Researcher: A tryptophan sits among several other aromatic residues at this site on a bacterial peptide-methionine (S)-S-oxide reductase, the target of a 73-residue helical minibinder.

The target sequence is: MEKIALGGGCHWCTEAVFRSLRGVDKVEQGFVASTGSHSTFSEAIIVHFKPESITLKDLVEIHLHTHKSTSYHSMRDKYRSAVYSFSQQQHRDVIGLLKLLQKDFSAPLITQVLPFVSFKPSEARFQNYYISNPEKPFCKAYIAPKLQLLLSQFRTLVTSID

The binder starts as: NLSDEEKIELLKEKARKFIDEFFNEFFIELEMSEDEFLDMFLYFVYENNIDIDEALSPKARKFFRKVLEEKLQ

Modelled complex:
Amino acid sequence: MEKIALGGGCHWCTEAVFRSLRGVDKVEQGFVASTGSHSTFSEAIIVHFKPESITLKDLVEIHLHTHKSTSYHSMRDKYRSAVYSFSQQQHRDVIGLLKLLQKDFSAPLITQVLPFVSFKPSEARFQNYYISNPEKPFCKAYIAPKLQLLLSQFRTLVTSID
Amino acid sequence: NLSDEEKIELLKEKARKFIDEFFNEFFIELEMSEDEFLDMFLYFVYENNIDIDEALSPKARKFFRKVLEEKLQ
Repeated sequence: MEKIALGGGCHWCTEAVFRSLRGVDKVEQGFVASTGSHSTFSEAIIVHFKPESITLKDLVEIHLHTHKSTSYHSMRDKYRSAVYSFSQQQHRDVIGLLKLLQKDFSAPLITQVLPFVSFKPSEARFQNYYISNPEKPFCKAYIAPKLQLLLSQFRTLVTSID
Repeated sequence: NLSDEEKIELLKEKARKFIDEFFNEFFIELEMSEDEFLDMFLYFVYENNIDIDEALSPKARKFFRKVLEEKLQ
């Protein structure tokens, strides 16, 4: 069992995407802080996964395709596009993955590799939002389309969306 | 490319639609704060590649709050 933290979209959307994947045991929804200029809490998830069932490359690739990973804007302090690493080796591995996966994107990836420092869970009423509320307007407008993208591009990695 | 005036009008249109669509879900039922609701609006505006630079962000925030106040009356 390994873990990685991912930021870049709304943490409701990111939670829904990663909970649908095979080999993902647990998704913690909340906020992550890193070091230095990235020490503020930003929306993120922690993914607990079985590397024999789903790889780090799979998770990073899905993340890059399920948020606007080439778009920088002023909201990025609260929605940092990042992969947060839990070890030096994982940090190096993700840097290599971003270089490899850049070829799939016509614009430069703005996603950063940052050390994980701290996690704060979101309030209970925000947890499991898609599973608890699939017919609500936000889930239909912003989450369901991301899950359809998973089914169209990453189907072998999806266990269940319904 | 849109002029600044065209960007402002597009932003106003987007703010009204976002509030109309999500007011009950986010503000009433979920009890999201005004600032949380505004932050989600701005995030999705920027994510949709609407070319709104940081100079327009204060106007976006002000307009959103005005529309929200009107909705509450």

Modeller: All structures and changes in binding here are computed predictions, not laboratory measurements. Each design mutates the template, meaning the best binder so far.

Researcher: What do L42K and E47L do in helix 2? Leu42 rests on target Met75, while Glu47 touches target Lys68, hydrogen-bonds to His73 and forms a salt bridge with Arg76.

Modeller: The pair is computed to be unfavorable. Lys42 keeps the Met75 contact, and Leu47 reaches target Tyr142 and makes a backbone hydrogen bond with Lys68. Losing the carboxylate's polar partners may contribute, though neither mutation is isolated.

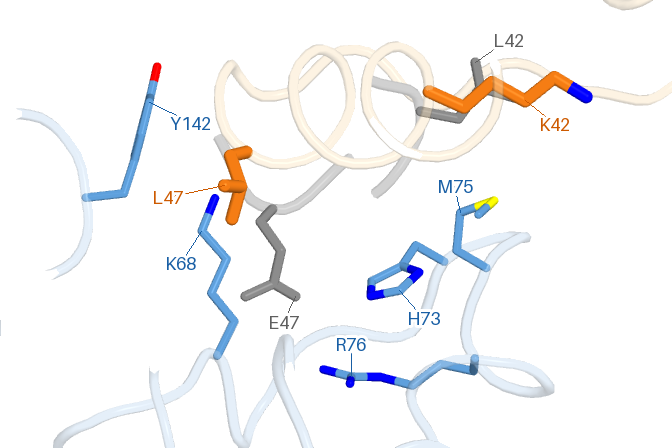
E47L and L42K, old side chains gray and new ones orange, with target Lys68, His73, Met75, Arg76 and Tyr142 in blue. The close-ups each come from a single predicted structure, whose polar contacts are dashed; the text counts only contacts that most of the models share.

Researcher: And E31L with Y43F? Loop residue Glu31 grazes target Arg125. Tyr43, in helix 2, lies against target Gly9, His73, Met75 and Tyr79 and hydrogen-bonds to the Gly8 backbone.

Modeller: This design is computed to be favorable and becomes the template. Leu31 makes a backbone hydrogen bond with Arg125, and Phe43 keeps the ring contacts without the Gly8 bond. The hydroxyl seems dispensable, but either mutation could supply the gain.

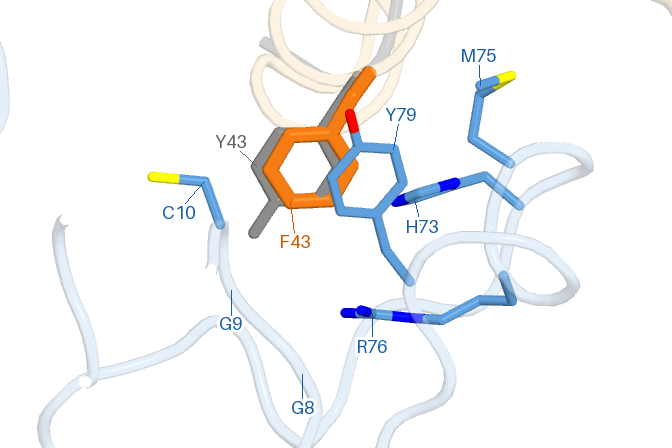
Y43F beside target Gly8, Gly9, His73, Met75 and Tyr79.

Researcher: What about F22L and L30G in helix 1? Phe22 contacts target Pro137, Phe138 and Tyr142; Leu30 contacts target Trp12, Arg125, Phe126 and Tyr129.

Modeller: Together they are computed to be strongly unfavorable. Leu22 retains only Phe138 and Gly30 has no lasting contact, although binder Leu31 reaches Trp12. Thinning two hydrophobic patches at once may be the cause.

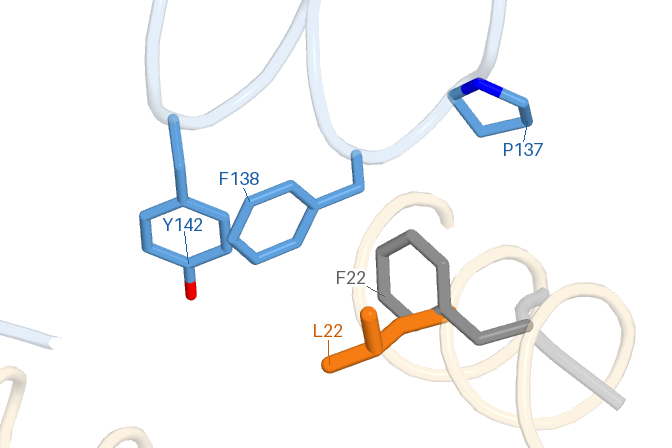
F22L beside target Pro137, Phe138 and Tyr142.

Researcher: How do I8M, D20E, F22N and N49G fare? Apart from Phe22 on its patch, only loop residue Asn49 meets the target, brushing its Ser71.

Modeller: They are computed to be highly unfavorable, and the binder cannot be placed reliably. Polar asparagine probably suits a proline and aromatic rings poorly, but its share of the loss is unknown.

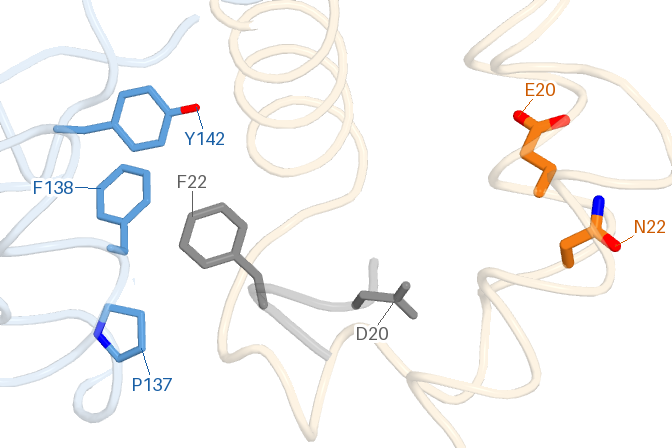
F22N and D20E laid onto the template's pose, with target Pro137, Phe138 and Tyr142.

Researcher: Take E13K, F26L, L30G and F43G. In helix 1, Glu13 has no regular partner and Phe26 touches target Trp12 and Phe138. Leu30 also meets Trp12, while Phe43 sits by target Gly9.

Modeller: The computed effect is very unfavorable. Leu26 keeps only Trp12, Lys13 stays unengaged, and both glycines scarcely reach the target. Binder Leu31 takes over several of Leu30's contacts, so the missing ring at 43 is a plausible cause.

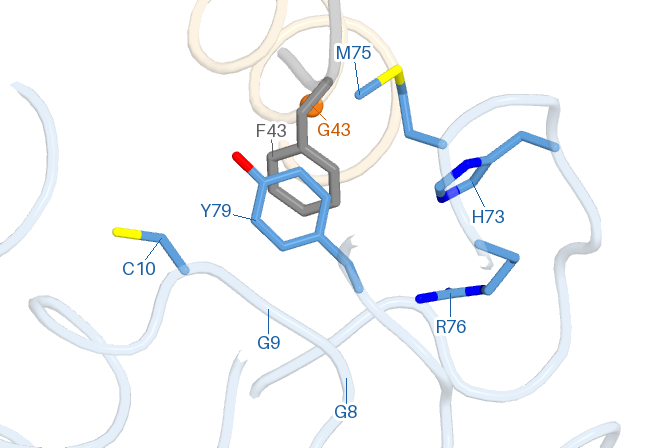
F43G beside target Gly9, His73, Met75 and Tyr79.

Researcher: What of F22Y, M40L, Y46R and E54R? Phe22 and Met40 share target Phe138, and Met40 also touches target Trp12. Tyr46 lies on target His73 and Met75, and Glu54, in helix 3, on target Ser74.

Modeller: This set is computed to be strongly unfavorable, with no dependable binding arrangement. The arginines might be repelled near target Arg76 and Lys78, but there are no contacts to confirm that.

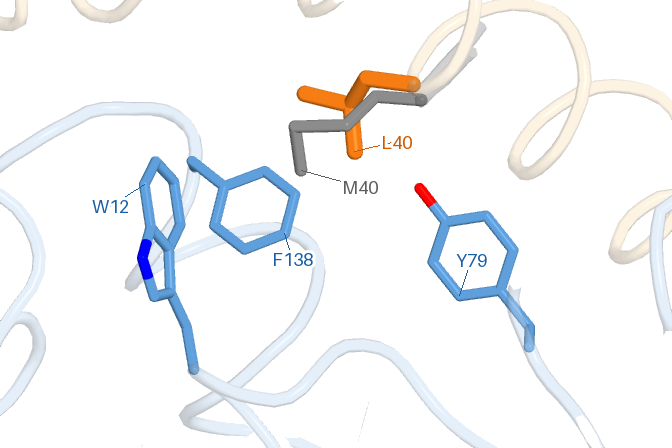
M40L laid onto the template's pose, with target Trp12, Tyr79 and Phe138.

Researcher: And F22I, L30M, L42H and F44I? Phe44, in helix 2, shares target Phe138 and Tyr142 with Phe22. Leu30 adjoins target Trp12, and Leu42 target Met75.

Modeller: The result is computed to be very unfavorable, and the binder's placement is uncertain. Replacing both rings with branched isoleucines may leave their shared patch poorly covered.

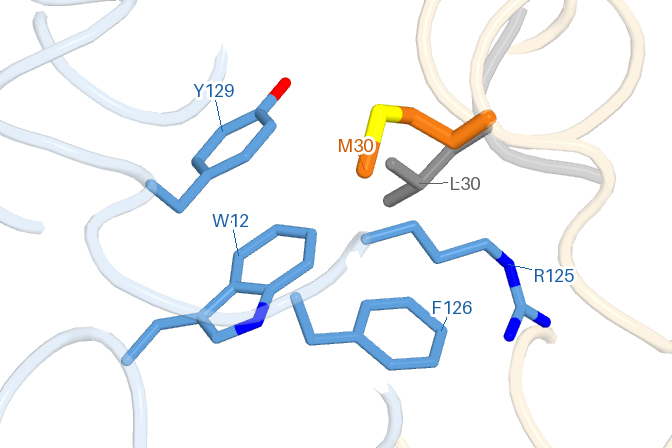
L30M beside target Trp12, Arg125, Phe126 and Tyr129.

Researcher: What happens with E21T, L42I, I52M and S57E? Glu21 skims target Pro137 and Leu42 touches target Met75. Ile52, in a loop, and Ser57, in helix 3, lack stable contacts.

Modeller: These are computed to be favorable, and all enter the template. Glu57 gains a hydrogen bond to target Ser74, while the other mutated positions engage much as before and binder Met40 loses target Trp12. Glutamate's longer reach may help, though it cannot be credited alone.

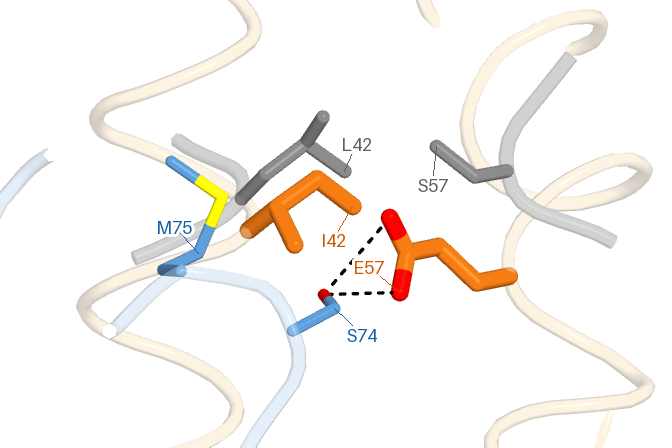
L42I and S57E beside target Ser74 and Met75.

Researcher: Consider F26D, Y46A, E54D and R61M. Phe26 covers target Trp12 and Phe138, and Tyr46 target His73 and Met75. Glu54 and Arg61 only brush that latter stretch.

Modeller: The combination is computed to be highly unfavorable, leaving no trustworthy pose. Burying aspartate against aromatic rings is probably costly, and alanine gives up the tyrosine's broad surface.

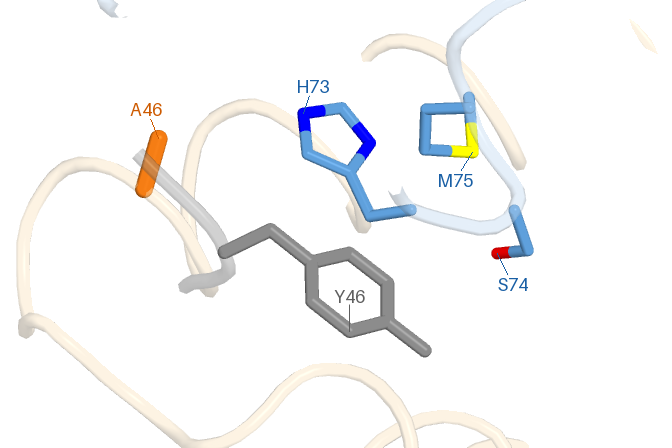
Y46A laid onto the template's pose, with target His73, Ser74 and Met75.

Researcher: What does F22L do alone, where the ring meets target Pro137, Phe138 and Tyr142?

Modeller: It is computed to be about neutral, so the template stays. Leu22 loses Tyr142 but holds Pro137 and Phe138. A smaller hydrophobic residue apparently suffices when its neighbors are intact.

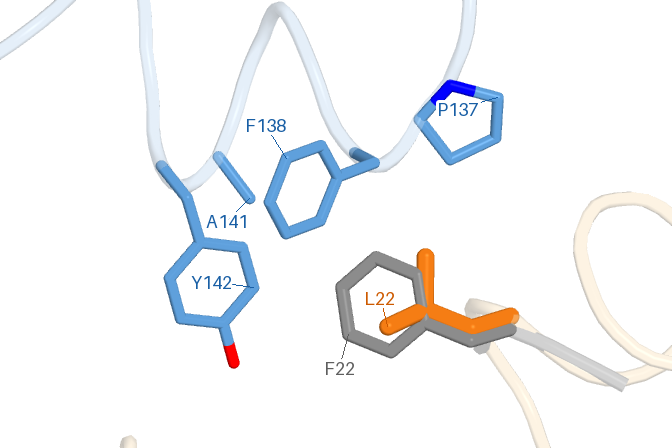
F22L beside target Pro137, Phe138, Ala141 and Tyr142.

Researcher: And L30G with N48A? Leu30 lies among target Trp12, Arg125, Phe126 and Tyr129, while Asn48, in helix 2, grazes target Tyr142.

Modeller: Computed binding is essentially unchanged, and neither is kept. Both new residues largely leave the target, and the salt bridges to target Lys136 and Arg76 disappear. Binder Leu31 settles against Arg125 and Phe126, which may compensate.

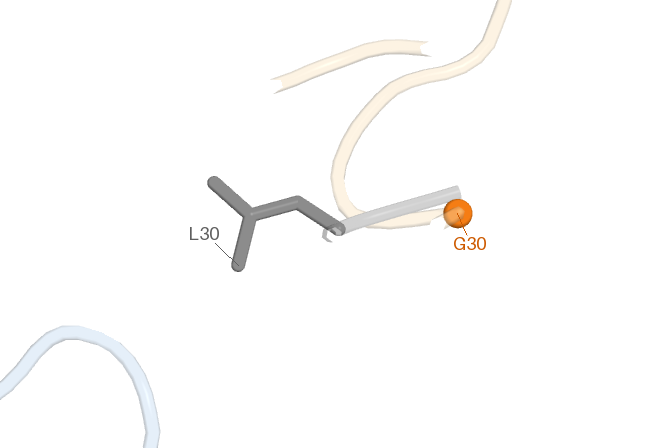
L30G, with the old binder laid onto the new pose and no target residue near enough to draw.

Researcher: How about F43G and E54P? Phe43 contacts target Gly9, His73, Met75 and Tyr79; Glu54 lightly touches target His73 and Ser74.

Modeller: They are computed to be strongly unfavorable. Gly43 hardly reaches Met75 and Tyr79, Pro54 is disengaged, and binder Phe44 loses target Phe138. Glycine likely leaves a cavity, and either mutation could loosen its helix.

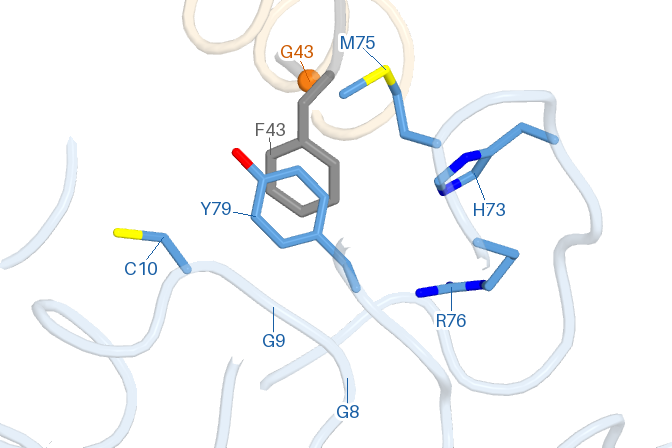
F43G with target Gly9, His73, Met75 and Tyr79.

Researcher: What follows from F22L, D39L, I42L and F43I? Phe22 lies by target Phe138. The others, in helix 2, all touch target Met75, and Asp39 also pairs with target Lys78.

Modeller: A large unfavorable change is computed, without a credible pose. Removing the salt bridge and the flat ring at 43 could both matter.

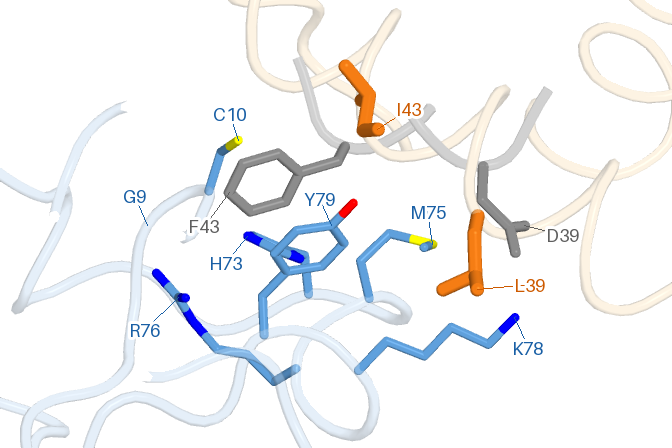
F43I and D39L laid onto the template's pose, with target His73, Met75, Lys78 and Tyr79.

Researcher: And D20E alone? Asp20, in helix 1, has no persistent target contact.

Modeller: It is computed to be roughly neutral and is not adopted. Glu20 keeps the charge and also stays off the target, which probably explains it.

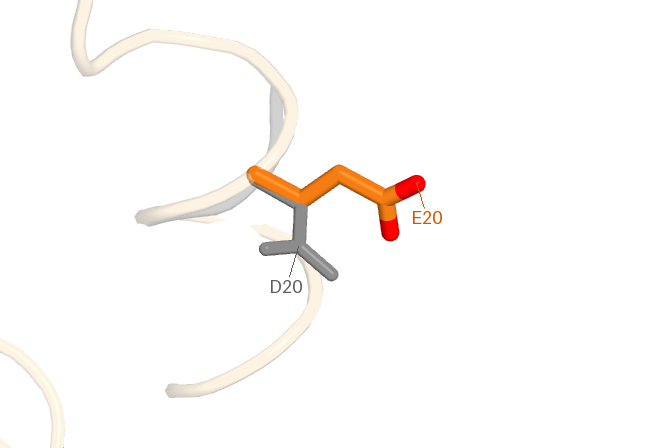
D20E, with no target residue near enough to draw.

Researcher: What about F18Y and L30P in helix 1? Phe18 just reaches target Tyr142, and Leu30 occupies the patch around target Trp12 and Phe126.

Modeller: This design is computed to be unfavorable. Tyr18 remains marginal and Pro30 only brushes target Arg125. Binder Leu31 moves in, but binder Met32 loses Trp12 and Glu29 its bridge to target Lys136. Proline may distort the helix end in a way glycine need not.

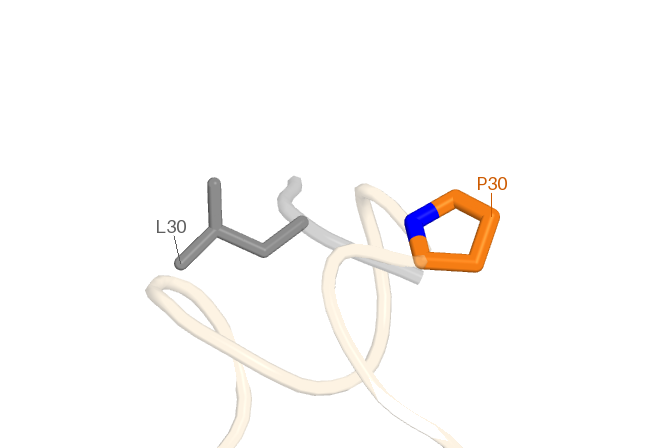
L30P, with the old binder laid onto the new pose and no target residue near enough to draw.

Researcher: How does F26L fare alone, at the contact with target Trp12 and Phe138?

Modeller: It is computed to be favorable and joins the template. Leu26 keeps both partners. Binder Met40 replaces Met32 against Trp12, Met32 meets target Phe126, and Phe22 gains target Ala141. The smaller side chain may let its neighbors settle more closely.

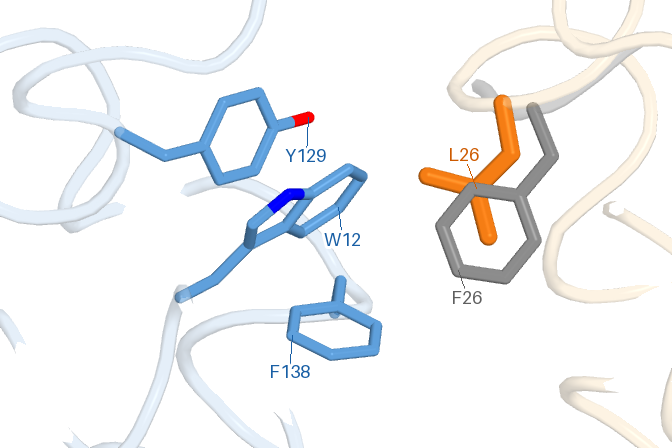
F26L beside target Trp12, Tyr129 and Phe138.

Researcher: And I8M with L11I? Neither helix 1 residue consistently touches the target.

Modeller: Little change is computed, and the template stands. Both replacements stay hydrophobic and off the interface. Binder Met32 loses target Phe126, apparently at little cost.

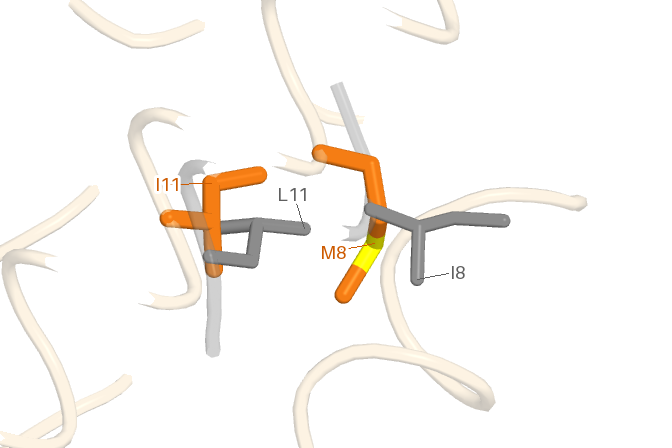
I8M and L11I, with no target residue near enough to draw.

Researcher: What do L30F, D39F, F43W and E57R do? Leu30 adjoins target Trp12, Asp39 pairs with target Lys78, Phe43 lies against target Gly9 and Tyr79, and Glu57 bonds to target Ser74.

Modeller: They are computed to be very unfavorable, with no reliable placement. The larger rings may crowd the interface, and the acidic partners of Lys78 and Ser74 are gone.

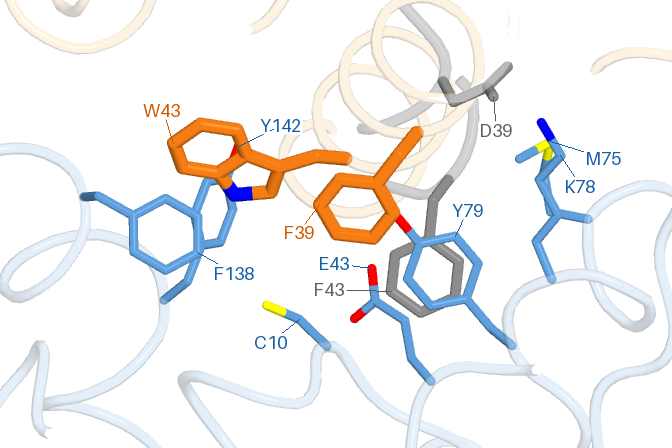
F43W and D39F laid onto the template's pose, with target Cys10, Met75, Lys78 and Tyr79.

Researcher: And N1H, L30G, E54P and L72K? Asn1 and Leu72, at the binder's ends, lack regular contacts. Leu30 touches target Trp12, Phe126 and Tyr129, and Glu54 now bonds to the backbone of target Ser74.

Modeller: The set is computed to be about neutral and is not kept. Gly30 retains a backbone hydrogen bond with target Arg125, the other new residues are unengaged, and binder Leu26 loses target Phe138. The contacts do not explain why these losses are tolerated.

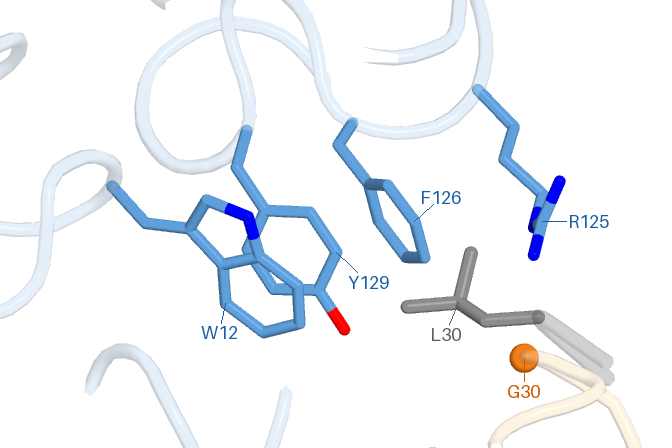
L30G with target Trp12, Arg125, Phe126 and Tyr129.

Researcher: Which design is best overall?

Modeller: The template carrying E21T, F26L, E31L, L42I, Y43F, I52M and S57E is computed to be far more favorable than the start, with a confidently predicted interface.

Its sequence is: NLSDEEKIELLKEKARKFIDTFFNELFIELLMSEDEFLDMFIFFVYENNIDMDEALEPKARKFFRKVLEEKLQ

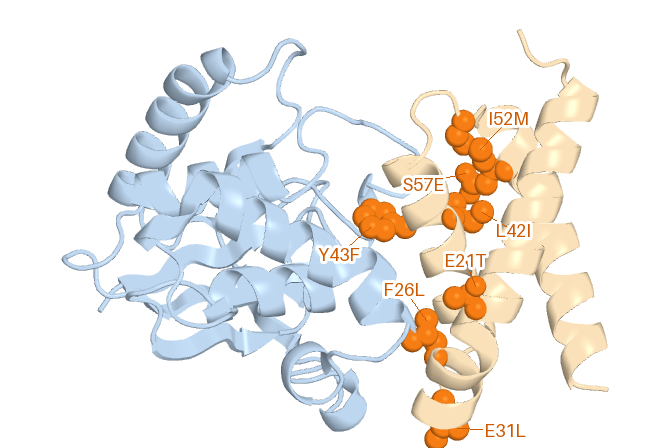
The final complex, target pale blue and binder pale orange, with side chains that differ from the start as orange spheres.

Researcher: What does this target want from a binder?

Modeller: The predictions favor a hydrophobic face, made of binder Phe22, Leu26, Leu30, Met40 and Phe44, over target Trp12, Phe138 and Tyr142. Leucine is preferred to phenylalanine at 26, the only gain traced to a single mutation, and is tolerated at 22. Position 30 sometimes accepts glycine, though the design pairing that with F22L fares poorly.

They also favor phenylalanine at binder position 43, against target Gly9, His73, Met75 and Tyr79, with binder Ile42 and Tyr46 alongside. Acidic binder residues line the rim: Glu25 meets target Tyr129, Glu29 target Lys136, Asp39 target Lys78, Glu47 target Arg76, and Glu54 and Glu57 target Ser74. Not all of those links appear essential.

The predictions disfavor designs with glycine, isoleucine or tryptophan at 43, asparagine at 22, aspartate at 26, proline at 30, or hydrophobic replacements for Asp39 and Glu47. Each of those warnings comes from combined mutations, so the individual costs remain uncertain.